# Nanobody mutations against a bacterial AIG2-like domain

The site on this bacterial gamma-glutamylcyclotransferase AIG2-like domain-containing protein mixes two kinds of chemistry. Its strands set valine, proline and isoleucine among acidic residues, while an arginine and a tyrosine lie nearby. A binder has to cover the nonpolar patches without burying charges that have no partner. All structures and binding outcomes here come from computation, and none from measurement.

Target sequence: MIKIHYFYFMRVDFMSKTYTEKLFSYGTLRYEKVQIANFGRKMQGQEDVLQGFKLTTIEIKNSAVVATSGDNFHPIISYTGNPSDKVPGIVFTISKEELAQADKYEVSEYKRVNVKLNSGVNAWVYINAQDLYGNNQAKS

Starting nanobody: EVQLVESGGGVVQPGGSLRLSCVASRILPGSPMMAWYRQTPGNQRDWLATIFSSGSQFYADSVKGRFTVSRDNAKNTVYLQMNSLRPEDTALYYCRDDTNDYWGQGTLVTVSS

Numbering runs sequentially along each chain and follows no antibody scheme. Mutations are always in the nanobody, and each design is compared with its parent, the best design up to that point.

## 1. S53V/F58W

S53V/F58W is predicted to impair binding severely. In the parent, both residues tie CDR2 to the strands: S53 hydrogen-bonds to target E47 through its side chain and backbone, and F58 rests on target V49 and P88. Valine removes the hydroxyl and tryptophan enlarges the ring. The variant cannot be placed reliably on the target, and either mutation could be responsible.

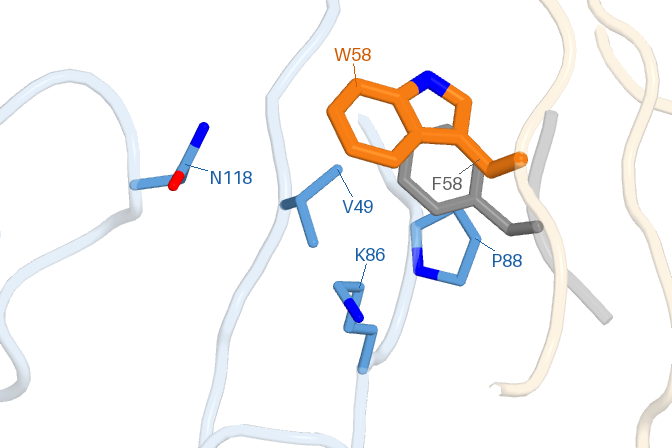
F58W is shown near target V49, K86 and P88, with the old side chain gray, the new one orange and target residues blue. In every panel, a dashed line is a polar contact in that particular model; the text counts only contacts that most of the models share.

## 2. F52G/F58Y

The pair F52G/F58Y is expected to hurt badly. The parent's F52, in CDR2, lies across target E47, D48, V49 and P88. Glycine removes that whole side chain, while tyrosine adds a hydroxyl to the neighboring ring. No dependable complex emerges, and the lost nonpolar cover at 52 is a plausible cause.

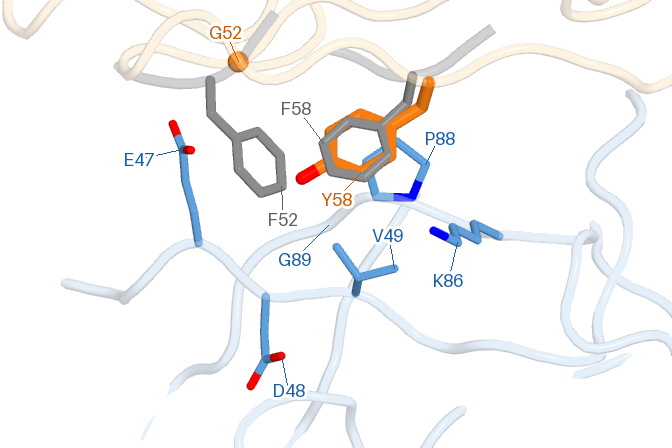
F52G and F58Y are shown with target E47, D48, V49, K86 and P88.

## 3. F52Y/T99P

F52Y/T99P is predicted to destabilize the complex greatly, leaving its geometry uncertain. Tyrosine keeps the ring at 52 but brings a hydroxyl that needs a partner if buried. T99, in CDR3, only grazes target R30 and I90, though proline could reshape its loop. The two effects cannot be separated.

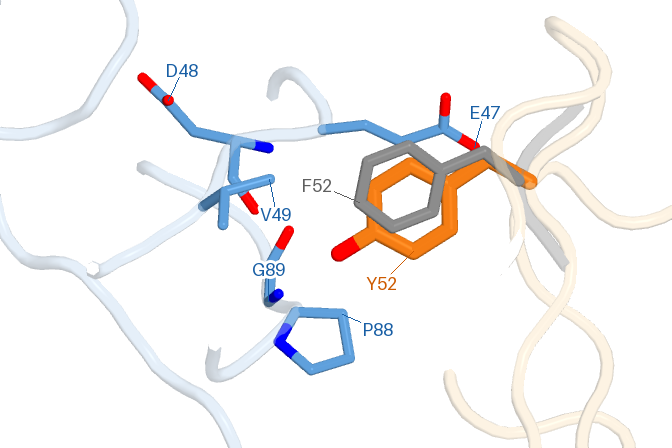
F52Y is overlaid on the parent's pose beside target E47, D48, V49 and P88.

## 4. F52L/R96Y

With F52L/R96Y, affinity is expected to fall sharply. Leucine is hydrophobic but lacks the broad, flat face of F52. In CDR3, the parent's R96 lies against target Y31 and hydrogen-bonds to it, despite the like charge of target R30 nearby. Tyrosine would remove that repulsion, yet the variant finds no convincing binding mode.

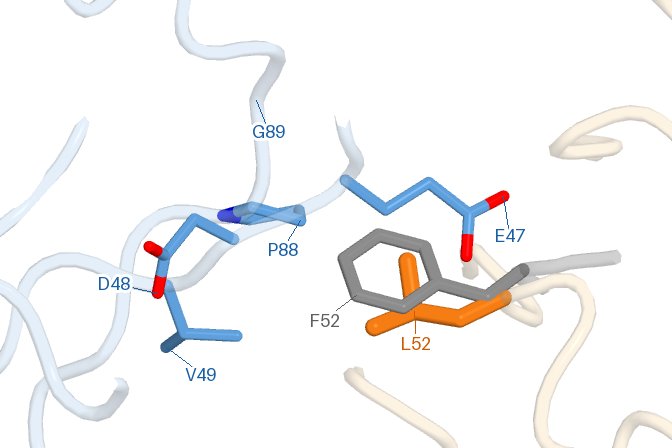
F52L is shown against target E47, D48, V49 and P88.

## 5. F52P/F58H

Combining F52P with F58H is predicted to be very harmful. Both phenylalanines that meet target V49 and P88 are replaced, one by a small residue that constrains the backbone and the other by a more polar ring. The model settles on no trustworthy arrangement, which suggests that this patch needs hydrophobic cover.

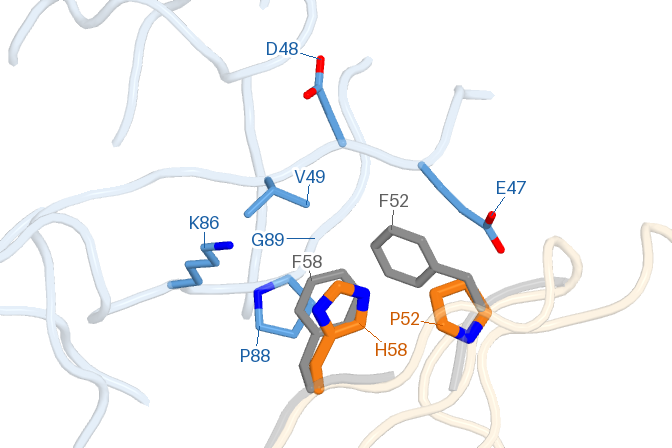
F52P and F58H are superimposed on the parent's pose near target V49, K86 and P88.

## 6. G30S/P32I

G30S/P32I is predicted to improve binding. Neither CDR1 position holds a steady contact in the parent, and S30 still has none. I32, however, reaches target E47 and I90, and its branched hydrocarbon is a natural match for the latter. It is the likelier contributor, although the backbone may respond to both mutations.

Elsewhere, nanobody M33 gains target P88 and nanobody S54 hydrogen-bonds to target E47. The nanobody gives up the W47 contact with target P88, the S53 backbone bond to target E47 and the D98 salt bridge to target R30. This design becomes the parent.

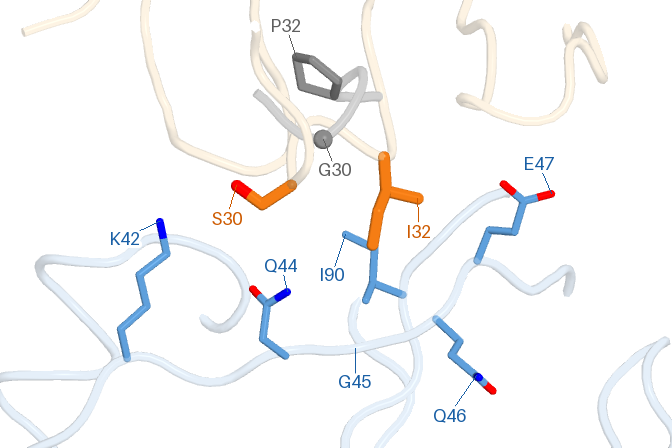
P32I and G30S are shown near target Q46, E47 and I90.

## 7. I32V/T50I/D101M

I32V/T50I/D101M is expected to reduce affinity drastically. Valine shortens the side chain against target E47 and I90, isoleucine adds bulk where CDR2's T50 meets target P88, and methionine replaces the CDR3 aspartate beside target Y31. With no credible pose to inspect, the loss cannot be assigned to any one of them.

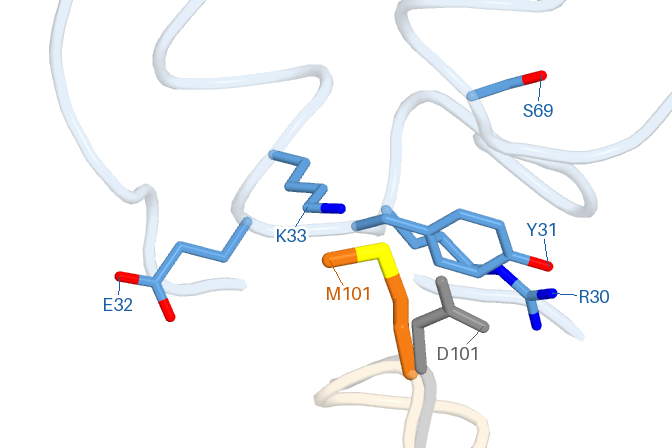
D101M is laid onto the parent's pose near target R30, Y31 and K33.

## 8. S54A/R96S/D101Y

The mutations S54A/R96S/D101Y are predicted to impair binding. In CDR2, A54 loses the serine's hydrogen bond to target E47. S96 has no lasting contact, giving up arginine's hold on target Y31. Y101 reaches target Y31 and K33, and framework Q44 gains a hydrogen bond to target T57, but F52 loses target V49. The new contacts apparently do not make up for the old ones.

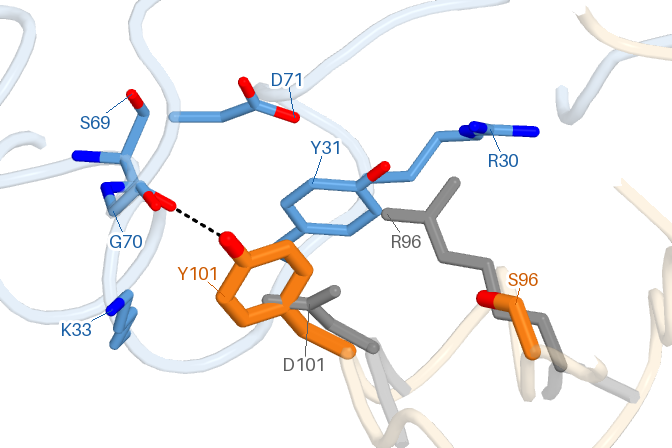
D101Y and R96S are shown with target R30, Y31, K33 and D71.

## 9. D98Q/D101W

D98Q/D101W is predicted to be strongly destabilizing, and the variant has no well-defined placement. In the parent's CDR3, D98 only brushes target R30 and Y31, while D101 rests against that tyrosine. Removing both negative charges may weaken attraction to target R30, or tryptophan may crowd the loop.

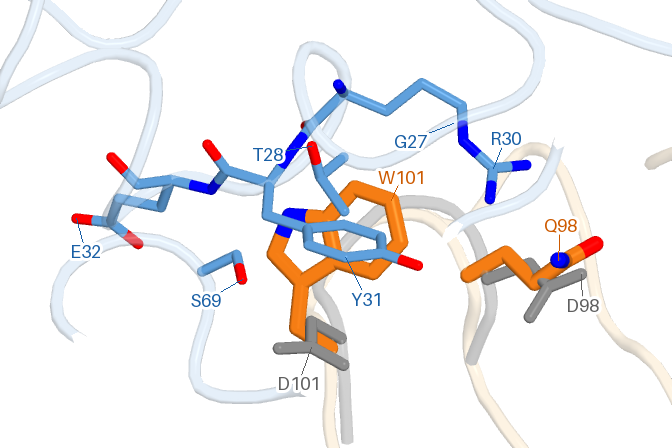
D101W and D98Q are overlaid on the parent's pose beside target R30, Y31 and E32.

## 10. M33H/F58W

For M33H/F58W, the prediction is a large loss of affinity. CDR1's flexible M33 fits against target R30, P88, G89 and I90, whereas the more rigid, polar histidine keeps only a glancing contact with I90. W58 retains the phenylalanine's partners, target V49, K86 and P88.

The nanobody shifts: its framework Y37 and W47 engage target T57 and L55, respectively, while its I32 leaves target E47 and I90 and its Q44 leaves target F73. These contacts point toward M33H, although F58W also appears in the unfavorable design 1.

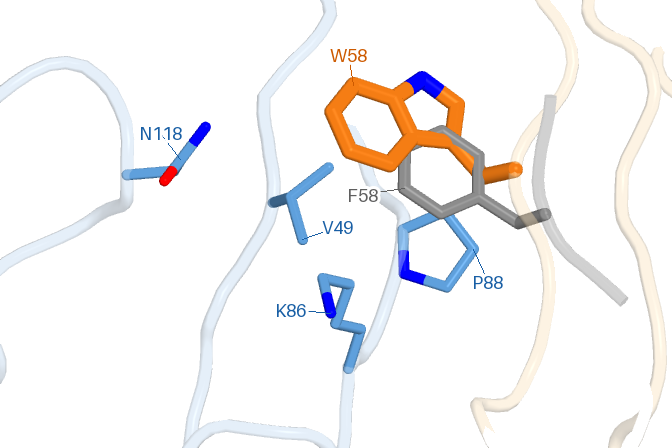
F58W is shown beside target V49, K86 and P88.

## 11. M33W/S54E

M33W/S54E is expected to hurt greatly. Tryptophan puts a large, rigid ring where methionine fits between target R30 and the P88–I90 stretch. Glutamate replaces a hydrogen-bond donor to target E47 with a like charge. Crowding and repulsion are both plausible, but the modelled complex is too uncertain to distinguish them.

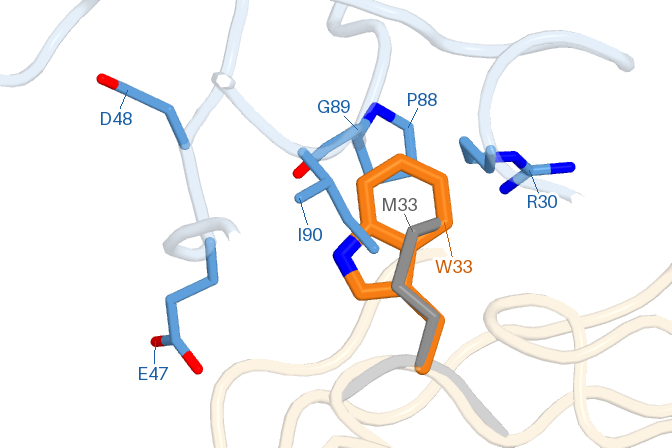
M33W is superimposed on the parent's pose among target R30, P88, G89 and I90.

## 12. M33S/S54Y

Pairing M33S with S54Y is predicted to impair binding heavily, and no reliable complex forms in the model. Serine is probably too short and polar to cover target P88 and I90. Tyrosine keeps a hydroxyl at 54 but holds it much farther from the backbone, perhaps out of position for target E47.

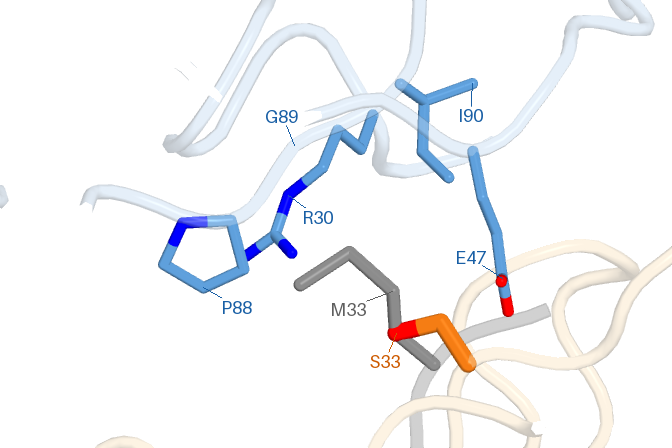
M33S is shown with target R30, P88, G89 and I90.

## 13. I32V/F52L

I32V/F52L is expected to reduce affinity. V32 still meets target E47 and I90, but L52 keeps only target E47 and P88, losing D48 and V49. The S53 backbone bond to target E47 and the D98 salt bridge to target R30 return without offsetting the loss. Leucine's smaller footprint is the likelier cause, though valine may contribute.

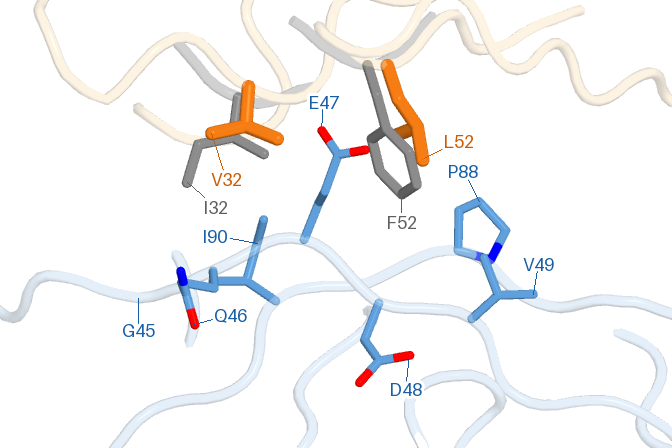
F52L and I32V are shown against target E47, D48, V49, P88 and I90.

## 14. S56W/D101G

S56W/D101G is predicted to stabilize the complex. S56, in CDR2, has no steady partner, whereas W56 reaches target V49 and joins F52 and F58 around it. G101 gives up most of the aspartate's contact with target Y31. Extra hydrophobic burial could explain the gain, as could a less crowded, more flexible CDR3. Both mutations are carried forward.

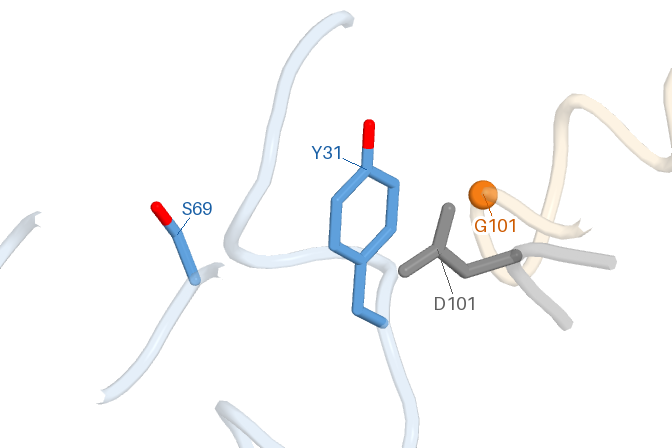
D101G is shown near target Y31 and S69.

## 15. S31T/S53V/T99D

S31T/S53V/T99D is expected to enhance affinity, although the mutated residues' own contacts do not explain why. CDR1 position 31 stays clear of the target, V53 loses the hydrogen bond to target E47, and D99 trades threonine's contact with target I90 for faint ones with target R30, Y31 and I90.

The gains lie elsewhere in CDR3: R96 forms a salt bridge with target D71, D98 forms one with target R30, and N100 hydrogen-bonds to the backbone of target E32. The loop may have settled into a better position. S53V, also present in design 1, is evidently tolerated in this background. This design is the new parent.

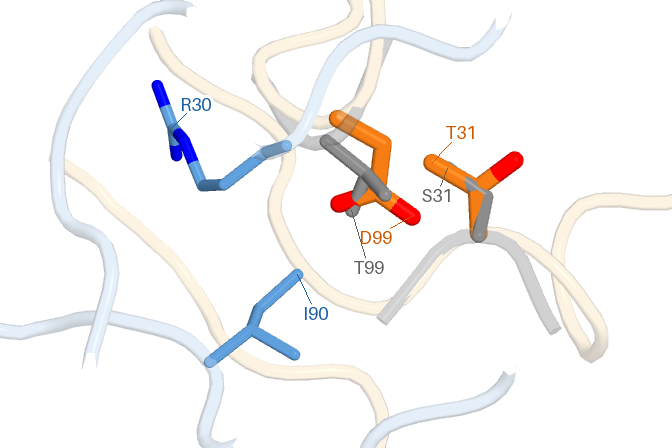
T99D and S31T are shown with target R30 and I90.

## 16. F52W/S54I/R96E

F52W/S54I/R96E is predicted to be severely harmful. Tryptophan enlarges the ring lying across target E47, D48, V49 and P88. Isoleucine removes the hydroxyl from S54, which bonds to target E47 through both side chain and backbone. Glutamate at 96 would face target D71 with a like charge. Any of these could underlie the absence of a dependable pose.

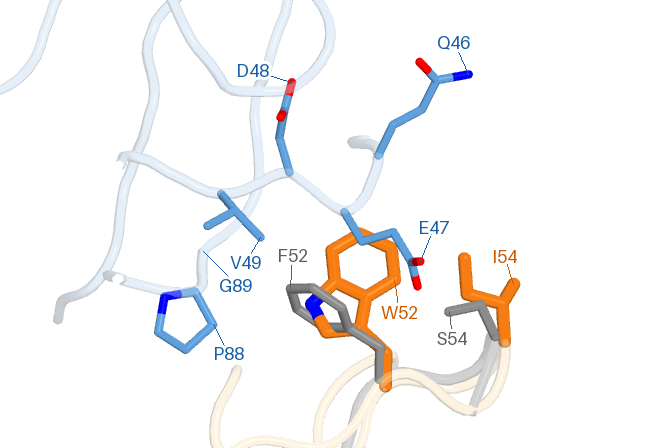
F52W and S54I are laid onto the parent's pose near target E47, D48, V49 and P88.

## 17. F58L/N100M

F58L/N100M is predicted to destabilize the complex substantially. L58 keeps target V49 and P88 but loses K86. M100 cannot reproduce the asparagine's bond to the target E32 backbone and only skims target Y31 and K33.

The nanobody moves, bringing its Q44 to target T56 and its W47 to target L55. Its I32, Q44 and F52 lose target E47, F73 and V49, respectively. Weakening both CDR2 and CDR3 may be what lets it slide.

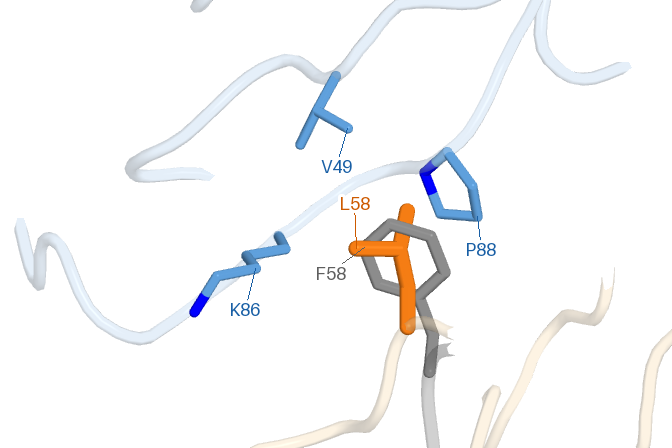
F58L is shown beside target V49, K86 and P88.

## The resulting design

Design 15 is the best overall and carries G30S/S31T/P32I/S53V/S56W/T99D/D101G. It is predicted to bind far better than the starting nanobody, and its interface is modelled with confidence.

Final nanobody: EVQLVESGGGVVQPGGSLRLSCVASRILPSTIMMAWYRQTPGNQRDWLATIFVSGWQFYADSVKGRFTVSRDNAKNTVYLQMNSLRPEDTALYYCRDDDNGYWGQGTLVTVSS

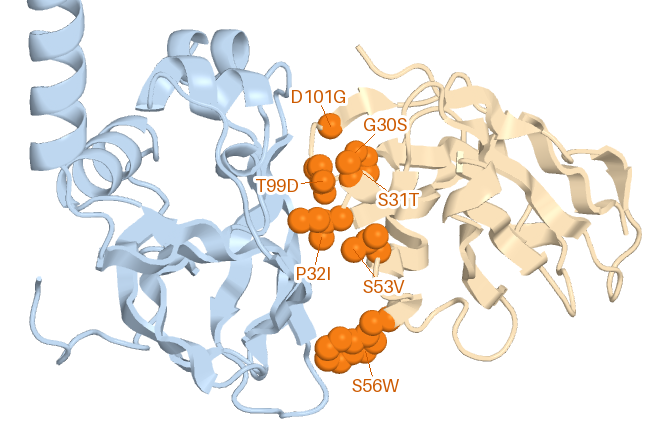
The whole final complex shows the target in pale blue, the nanobody in pale orange and the side chains that differ from the start as orange spheres.

## What this target wants

The predictions favor broad hydrophobic cover on the strands. Nanobody F52 and F58 share target V49 and P88, and W56 adds to the cover on V49. In CDR1, branched I32 meets target Q46, E47 and I90, while flexible M33 fits between target R30 and P88–I90. Framework Q44 rests on target F73.

Around this core, the predictions favor well-placed polar groups: a small donor at nanobody position 54 for target E47, arginine at 96 for target Y31 and D71, aspartate at 98 for target R30, and asparagine at 100 for the target E32 backbone. The hydroxyl at nanobody position 53 appears dispensable.

They disfavor replacing nanobody M33, F52, S54, F58 or R96, since every design that does so is predicted to lose affinity, even with another aromatic at 52 or 58. Bulky residues at 101 also appear only in unfavorable designs, and like charges facing target E47 or D71 look risky. Because every design combines mutations, these preferences for individual positions remain inferences.